User: How can a nanobody grip a surface where acidic and basic side chains sit among small hydrophobic patches and exposed backbone? The target is a bacterial DUF523 domain-containing protein.

Target: MRETVLVSACLLGLATRYDGKRLLEPRARDLLERYRVVPVCPEQLGGLPTPRPPAEILGGDGGAVLSGAARVINARGEDVTGAFLRGAEEVLRLARLLGARQAFLKAQSPSCGLHPLGVTAALLLREGLEVYEWA

Starting nanobody: QVQLQESGGGLVQPGGSLRLSCAASGFTIEYVSMYWVRQAPEKGLEWVSTIWKGGGATYYKDSVKGRFTVSRDNAKNTLYLQMNSLKPEDAAQYYCARLDRSSGDFGYRGQGTQVTVSS

Folding the sequences together gives this model.
């Protein structure tokens, strides 16, 4: 039985990026051969549309957002922290429902990145999942 | 100390152009996302345009897209807004701003510069 893993939906070619463009990640085919892949987009799961204004974390990283010390602000200056937190919680719920222990997440994302640490990545790491960052 | 000073406003006819400037001191604008916001009488602050920190990606309110261009000169630590094809609904006090990290609002802005569009 193949292990179930979470993968940022945009890495699989789904049009879920903030700009609505498709990312073609060649290594995604290897994941599909090895794992039972569940695509996730934390920002869509949190209720944000595609396309949407891009966002950044103000006042820290994703861990600081989880603790309430930082905010997520989009390019229009709107506070989207709630949507990012809801999306992270939904991804964690999926991981627990499906028994997923690993996630392959999009780099340079305020939700999914590790360097800097995104909100969803921070929550999954805190809850004991292995998180890998893909460009 | 953070200071922002807007200039370049004035009176123009519909279809006219203005270039706003925002001189910044006390921080380096290249490393901070910068915003243009505006306030018309009896209205709240309205977001107009953003230039993102670092690489300088730009974003615009839909109603000004294609007419306004935000830019910055990092050597002069100055933000600009080129406004073309001005309409009466663009008339407002214009502010350059940065977000206040603690509140998440446009807590750092200057005195503003008035743009008036008359038929």

Model: It has to cover the nonpolar patches while finding partners for any polar groups it takes away from water. All structures and binding outcomes here are computed, not measured. Numbering runs sequentially along each chain rather than following an antibody scheme.

User: For the first round, does Tyr59Leu in the binder's CDR2 help, hurt or make no difference?

Model: It is predicted to hurt badly. Tyr59 rests against target Pro54 and Ala75, and with leucine the binder cannot be placed reliably. The broad ring probably covers these small residues better than a branched chain can. The starting design remains the current lead.

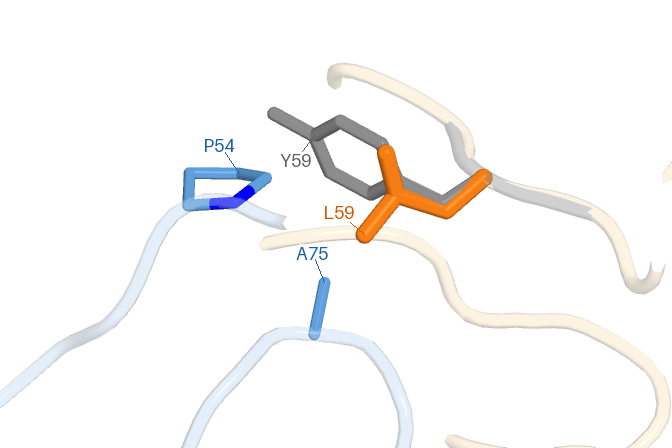
Tyr59Leu overlaid on the earlier pose, with the old side chain gray, the new one orange, and target Pro54 and Ala75 blue. Only one of the repeated predictions is pictured each time, with dashes for its possible hydrogen bonds; a bond that most other predictions lack is treated as absent in the text.

User: Is the Lys53Asp version a better binder?

Model: No, it is predicted to be far poorer and is dropped. Lys53 in CDR2 forms a salt bridge with target Glu56, whereas the variant has no convincing bound arrangement. Repulsion between carboxylates is the likely cause.

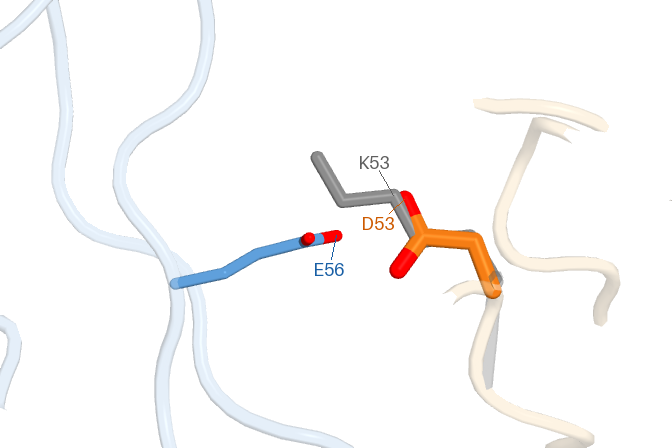
Lys53Asp overlaid on the earlier pose, beside target Glu56.

User: Will the target be bound less tightly after Arg101His and Gly104Ser together in CDR3?

Model: No, more tightly in the prediction, so this becomes the current lead. His101 keeps arginine's contact with target Leu58 and adds Gly59, while the backbones of binder Asp100 and His101 gain hydrogen bonds to target Arg71. Gly104 only grazes target Arg71 and Ile73, and serine only grazes Arg71. This round cannot credit either mutation alone.

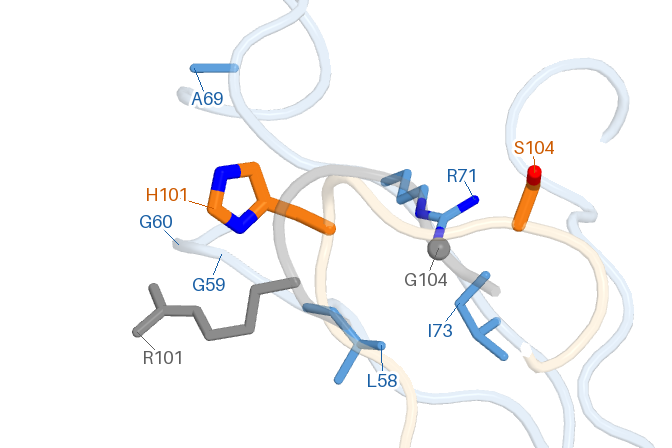
Arg101His and Gly104Ser with target Leu58, Gly59, Arg71 and Ile73.

User: Would swapping the current lead for its Lys53His variant improve our hit?

Model: No, it is a lateral change as modelled, and lysine stays. The salt bridge to target Glu56 becomes a hydrogen bond, suggesting that a full positive charge is dispensable here.

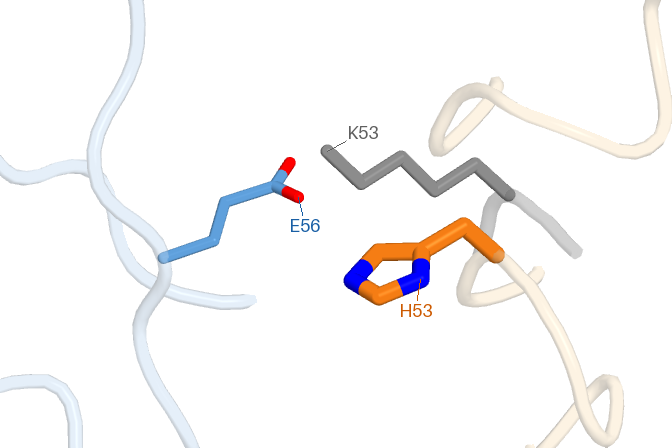
Lys53His beside target Glu56.

User: Is His101Glu likely to gain or lose affinity?

Model: It is expected to lose affinity, so histidine stays. Glutamate merely brushes target Leu58, giving up the Gly59 contact, and binder positions 100 and 101 lose their backbone bonds to target Arg71. A strongly hydrated carboxylate probably lies poorly against this nonpolar patch.

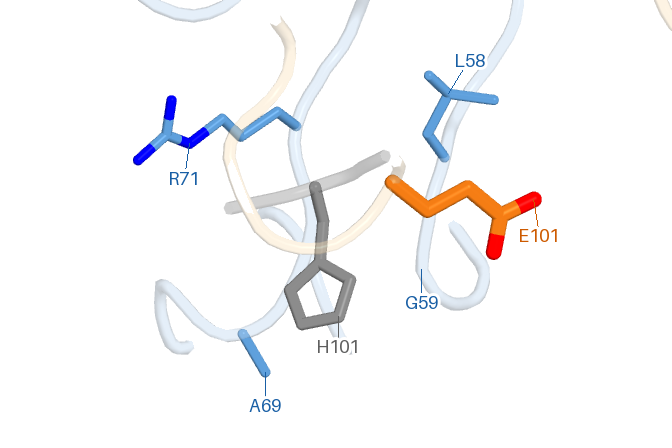
His101Glu with target Leu58, Gly59, Ala69 and Arg71.

User: Does Asp100Ser make the binder less effective?

Model: No, it is predicted to be about equally effective, and the current lead keeps aspartate. Either CDR3 residue bonds to target Arg71 through its backbone, which may be why the side chain matters little.

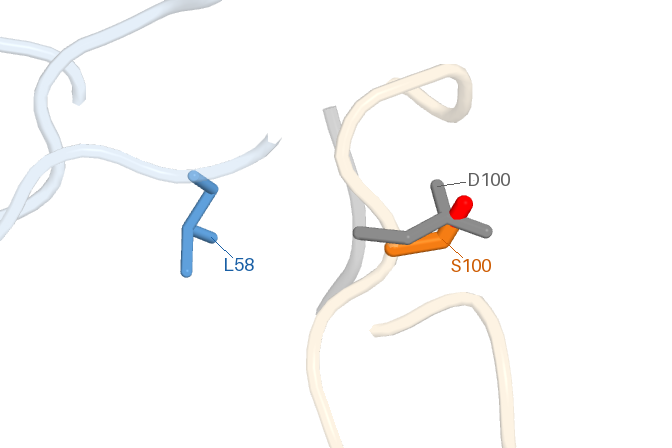
Asp100Ser with target Leu58.

User: How do Trp52Tyr and Phe106Glu rate together: helpful, harmful or neutral?

Model: Very harmful, by the prediction, and neither is kept. Trp52 in CDR2 lies across target Pro54, Ala55, Glu56 and Ala75, and Phe106 in CDR3 meets target Gly77. The variant has no dependable pose. Shrinking one aromatic or replacing the other with a charge could each be responsible.

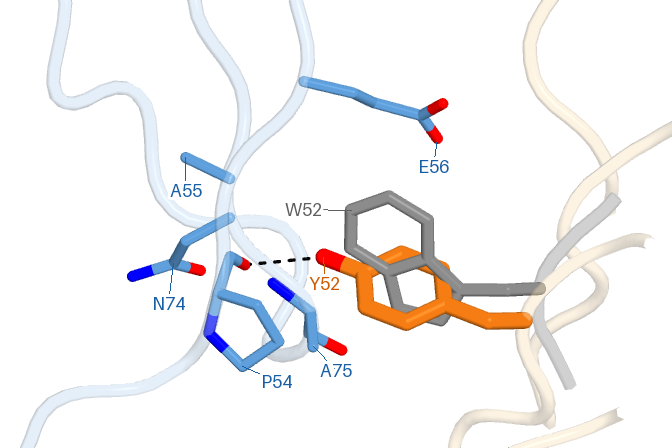
Trp52Tyr with target Pro54, Ala55, Glu56, Asn74 and Ala75.

User: Does a version with Tyr35His and His101Met bind better than the current lead?

Model: No, its computed binding is much poorer, and both are discarded. Tyr35 in CDR1 touches target Gly77, while His101 covers target Leu58 and Gly59. The variant's placement is too uncertain to show which replacement does the damage.

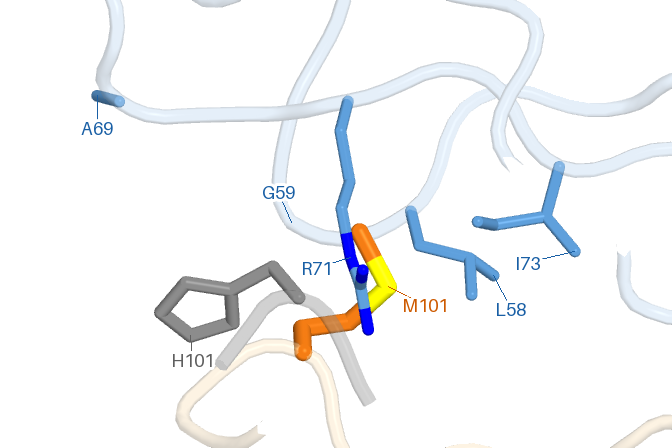
His101Met overlaid on the earlier pose, with target Leu58, Gly59 and Arg71.

User: Is the target held less tightly after Tyr35Gly?

Model: Yes, far less tightly as modelled, so tyrosine stays. Glycine removes the ring that meets target Gly77, and no credible complex emerges. Lost packing or a more flexible binder backbone could explain it.

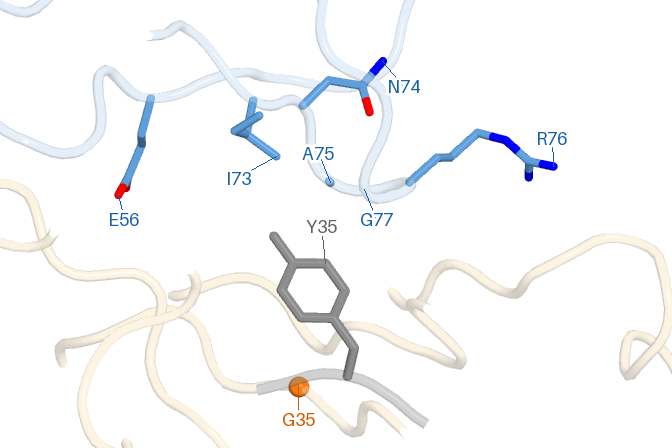
Tyr35Gly with target Asn74, Ala75, Arg76 and Gly77.

User: Would switching to Leu99Phe in CDR3 be an improvement?

Model: Yes, a predicted improvement, and it becomes the current lead. Both side chains sit against Leu58 and Ile73 on the target's strands, but the larger ring plausibly covers them more fully. Elsewhere, binder Lys53 now packs against target Glu56 and binder Ser104 hydrogen-bonds to target Asp79, while binder Asp100 and Ser103 lose backbone bonds to target Arg71.

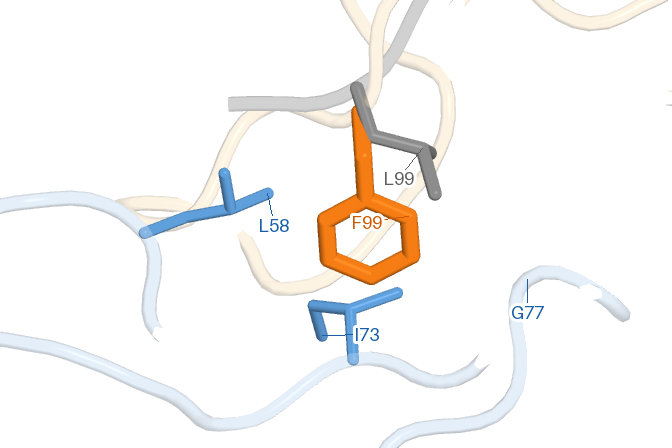
Leu99Phe with target Leu58, Ile73 and Gly77.

User: Should we expect Ser33Arg to gain or lose affinity?

Model: A large loss is predicted, so serine stays. Ser33 in CDR1 hydrogen-bonds to target Glu56, but the arginine variant cannot be positioned with confidence. Although its charge complements glutamate, arginine is probably too bulky here.

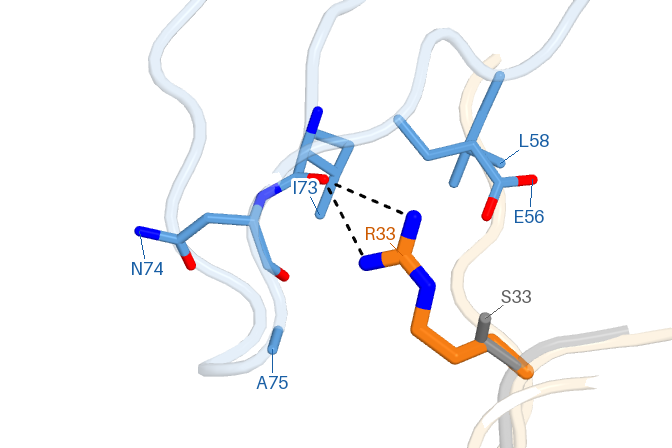
Ser33Arg with target Glu56, Leu58 and Ile73.

User: Does Lys53His, now alongside Phe99, render the binder less effective?

Model: No, more effective in the prediction, and it joins the current lead. A hydrogen bond to target Glu56 replaces lysine's salt bridge and packing. The same mutation is neutral alongside Leu99, so context seems to matter, though the contacts do not explain the gain.

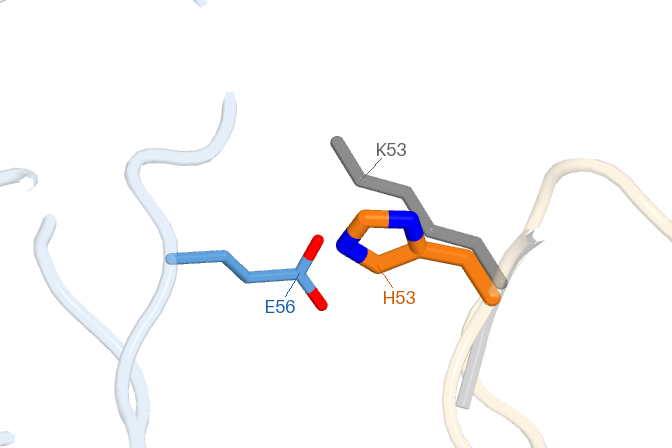
Lys53His with target Glu56.

User: Does reverting with His101Arg help, hurt or change nothing?

Model: It hurts predicted binding greatly and is rejected. Arginine touches target Gly59 but loses Leu58. Binder Ser104 also loses its bond to target Asp79, although binder Ser103 regains a backbone bond to target Arg71. Histidine's compact ring seems to seat this version of CDR3 better.

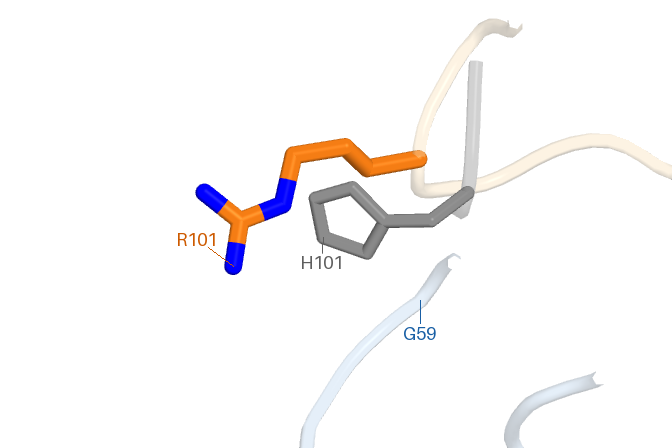
His101Arg near target Gly59, with the old binder overlaid on the new pose.

User: Is the binder better with Trp52Tyr alone?

Model: No, it is modelled as far poorer, and tryptophan stays. Trp52 spans target Pro54, Ala55, Glu56, Asn74 and Ala75, while tyrosine yields no trustworthy pose, perhaps because its smaller ring cannot bridge both stretches of chain. This mutation could account for the earlier loss with Phe106Glu, whose own effect remains unknown.

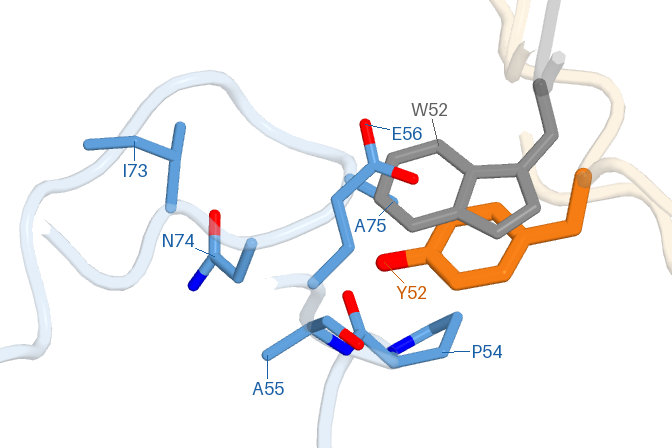
Trp52Tyr with target Pro54 to Glu56 and Ile73 to Ala75.

User: Will Thr50Met loosen the hold on the target?

Model: Yes, the predicted hold is much looser, so it is dropped. Thr50 in CDR2 nestles against target Ala75 and hydrogen-bonds to its backbone. Methionine leaves the binding mode unresolved, plausibly because it lacks the hydroxyl and needs more room.

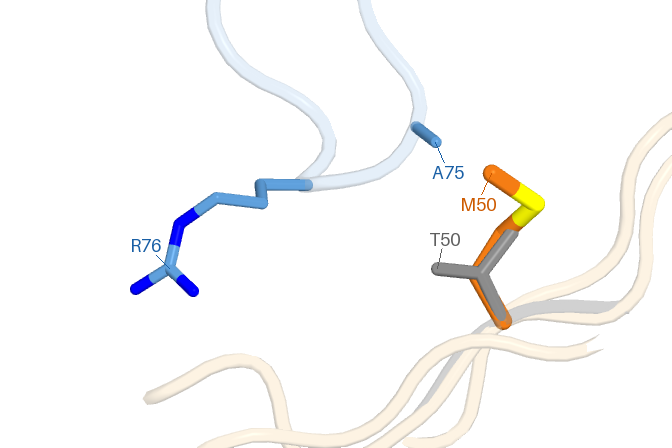
Thr50Met overlaid on the earlier pose, with target Ala75 and Arg76.

User: Would adopting Trp52Arg improve our hit?

Model: No, it is a major computed setback and is not adopted. Arginine forms a salt bridge with target Glu56, but retains tryptophan's packing only at Pro54. Charge pairing apparently cannot replace broad coverage.

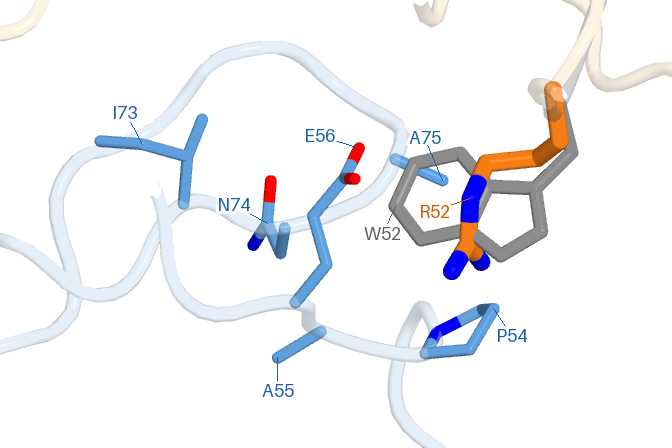
Trp52Arg with target Pro54, Ala55, Glu56, Asn74 and Ala75.

User: Is affinity likely to rise or fall with Ser104Lys?

Model: It is expected to fall, so serine stays. Ser104 hydrogen-bonds to target Arg71 and Asp79. Lysine loses those bonds and lies against Arg71, where the like charges probably repel.

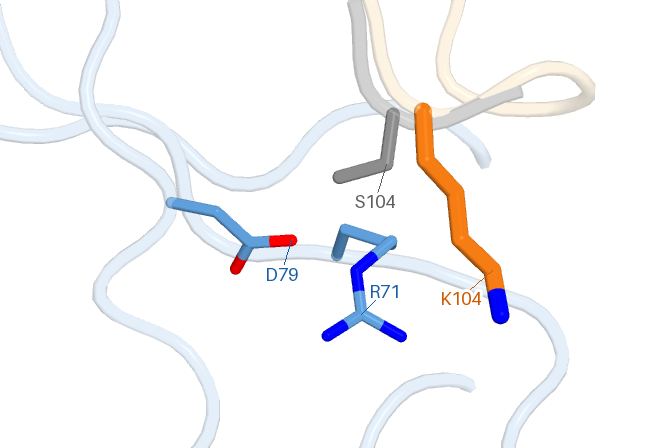
Ser104Lys with target Arg71 and Asp79.

User: Which design comes out best overall?

Model: The one carrying Lys53His, Leu99Phe, Arg101His and Gly104Ser. It is predicted to bind far better than the start, with moderate confidence in its modelled interface.

Final nanobody: QVQLQESGGGLVQPGGSLRLSCAASGFTIEYVSMYWVRQAPEKGLEWVSTIWHGGGATYYKDSVKGRFTVSRDNAKNTLYLQMNSLKPEDAAQYYCARFDHSSSDFGYRGQGTQVTVSS

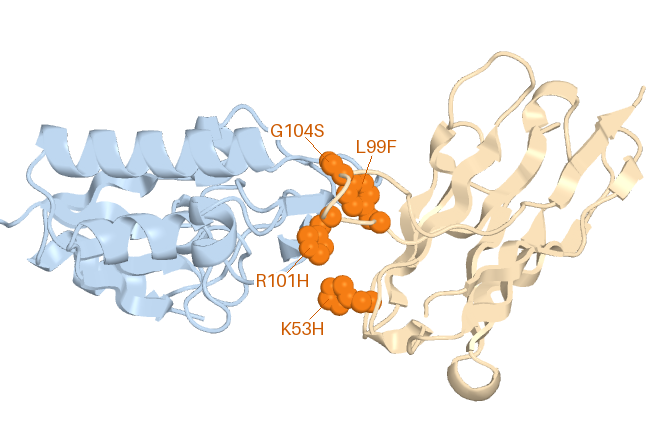
The final complex, with the target pale blue, the binder pale orange and side chains that differ from the start as orange spheres.

User: What does this target want from a binder?

Model: The predictions favor aromatic coverage: binder Trp52 and Tyr59 over target Pro54 and Ala75, binder Phe99 on target Leu58 and Ile73, and binder Tyr35 at target Gly77, also bonding to the Asn74 backbone. Binder Phe106 and framework Trp47 touch target Gly77 and Arg76 respectively, but neither is tested alone.

Around these rings, they favor compact polar side chains on the binder: Ser33 and His53 for target Glu56, Thr50 for the target's Ala75 backbone, His101 against target Leu58 and Gly59, and Ser104 between target Arg71 and Asp79.

They argue against shrinking the aromatics at binder positions 35, 52 and 59, putting acids at 53 or 101, or placing long side chains at 33, 50, 101 or 104. Even a complementary charge appears to be a poor trade when it costs a close fit.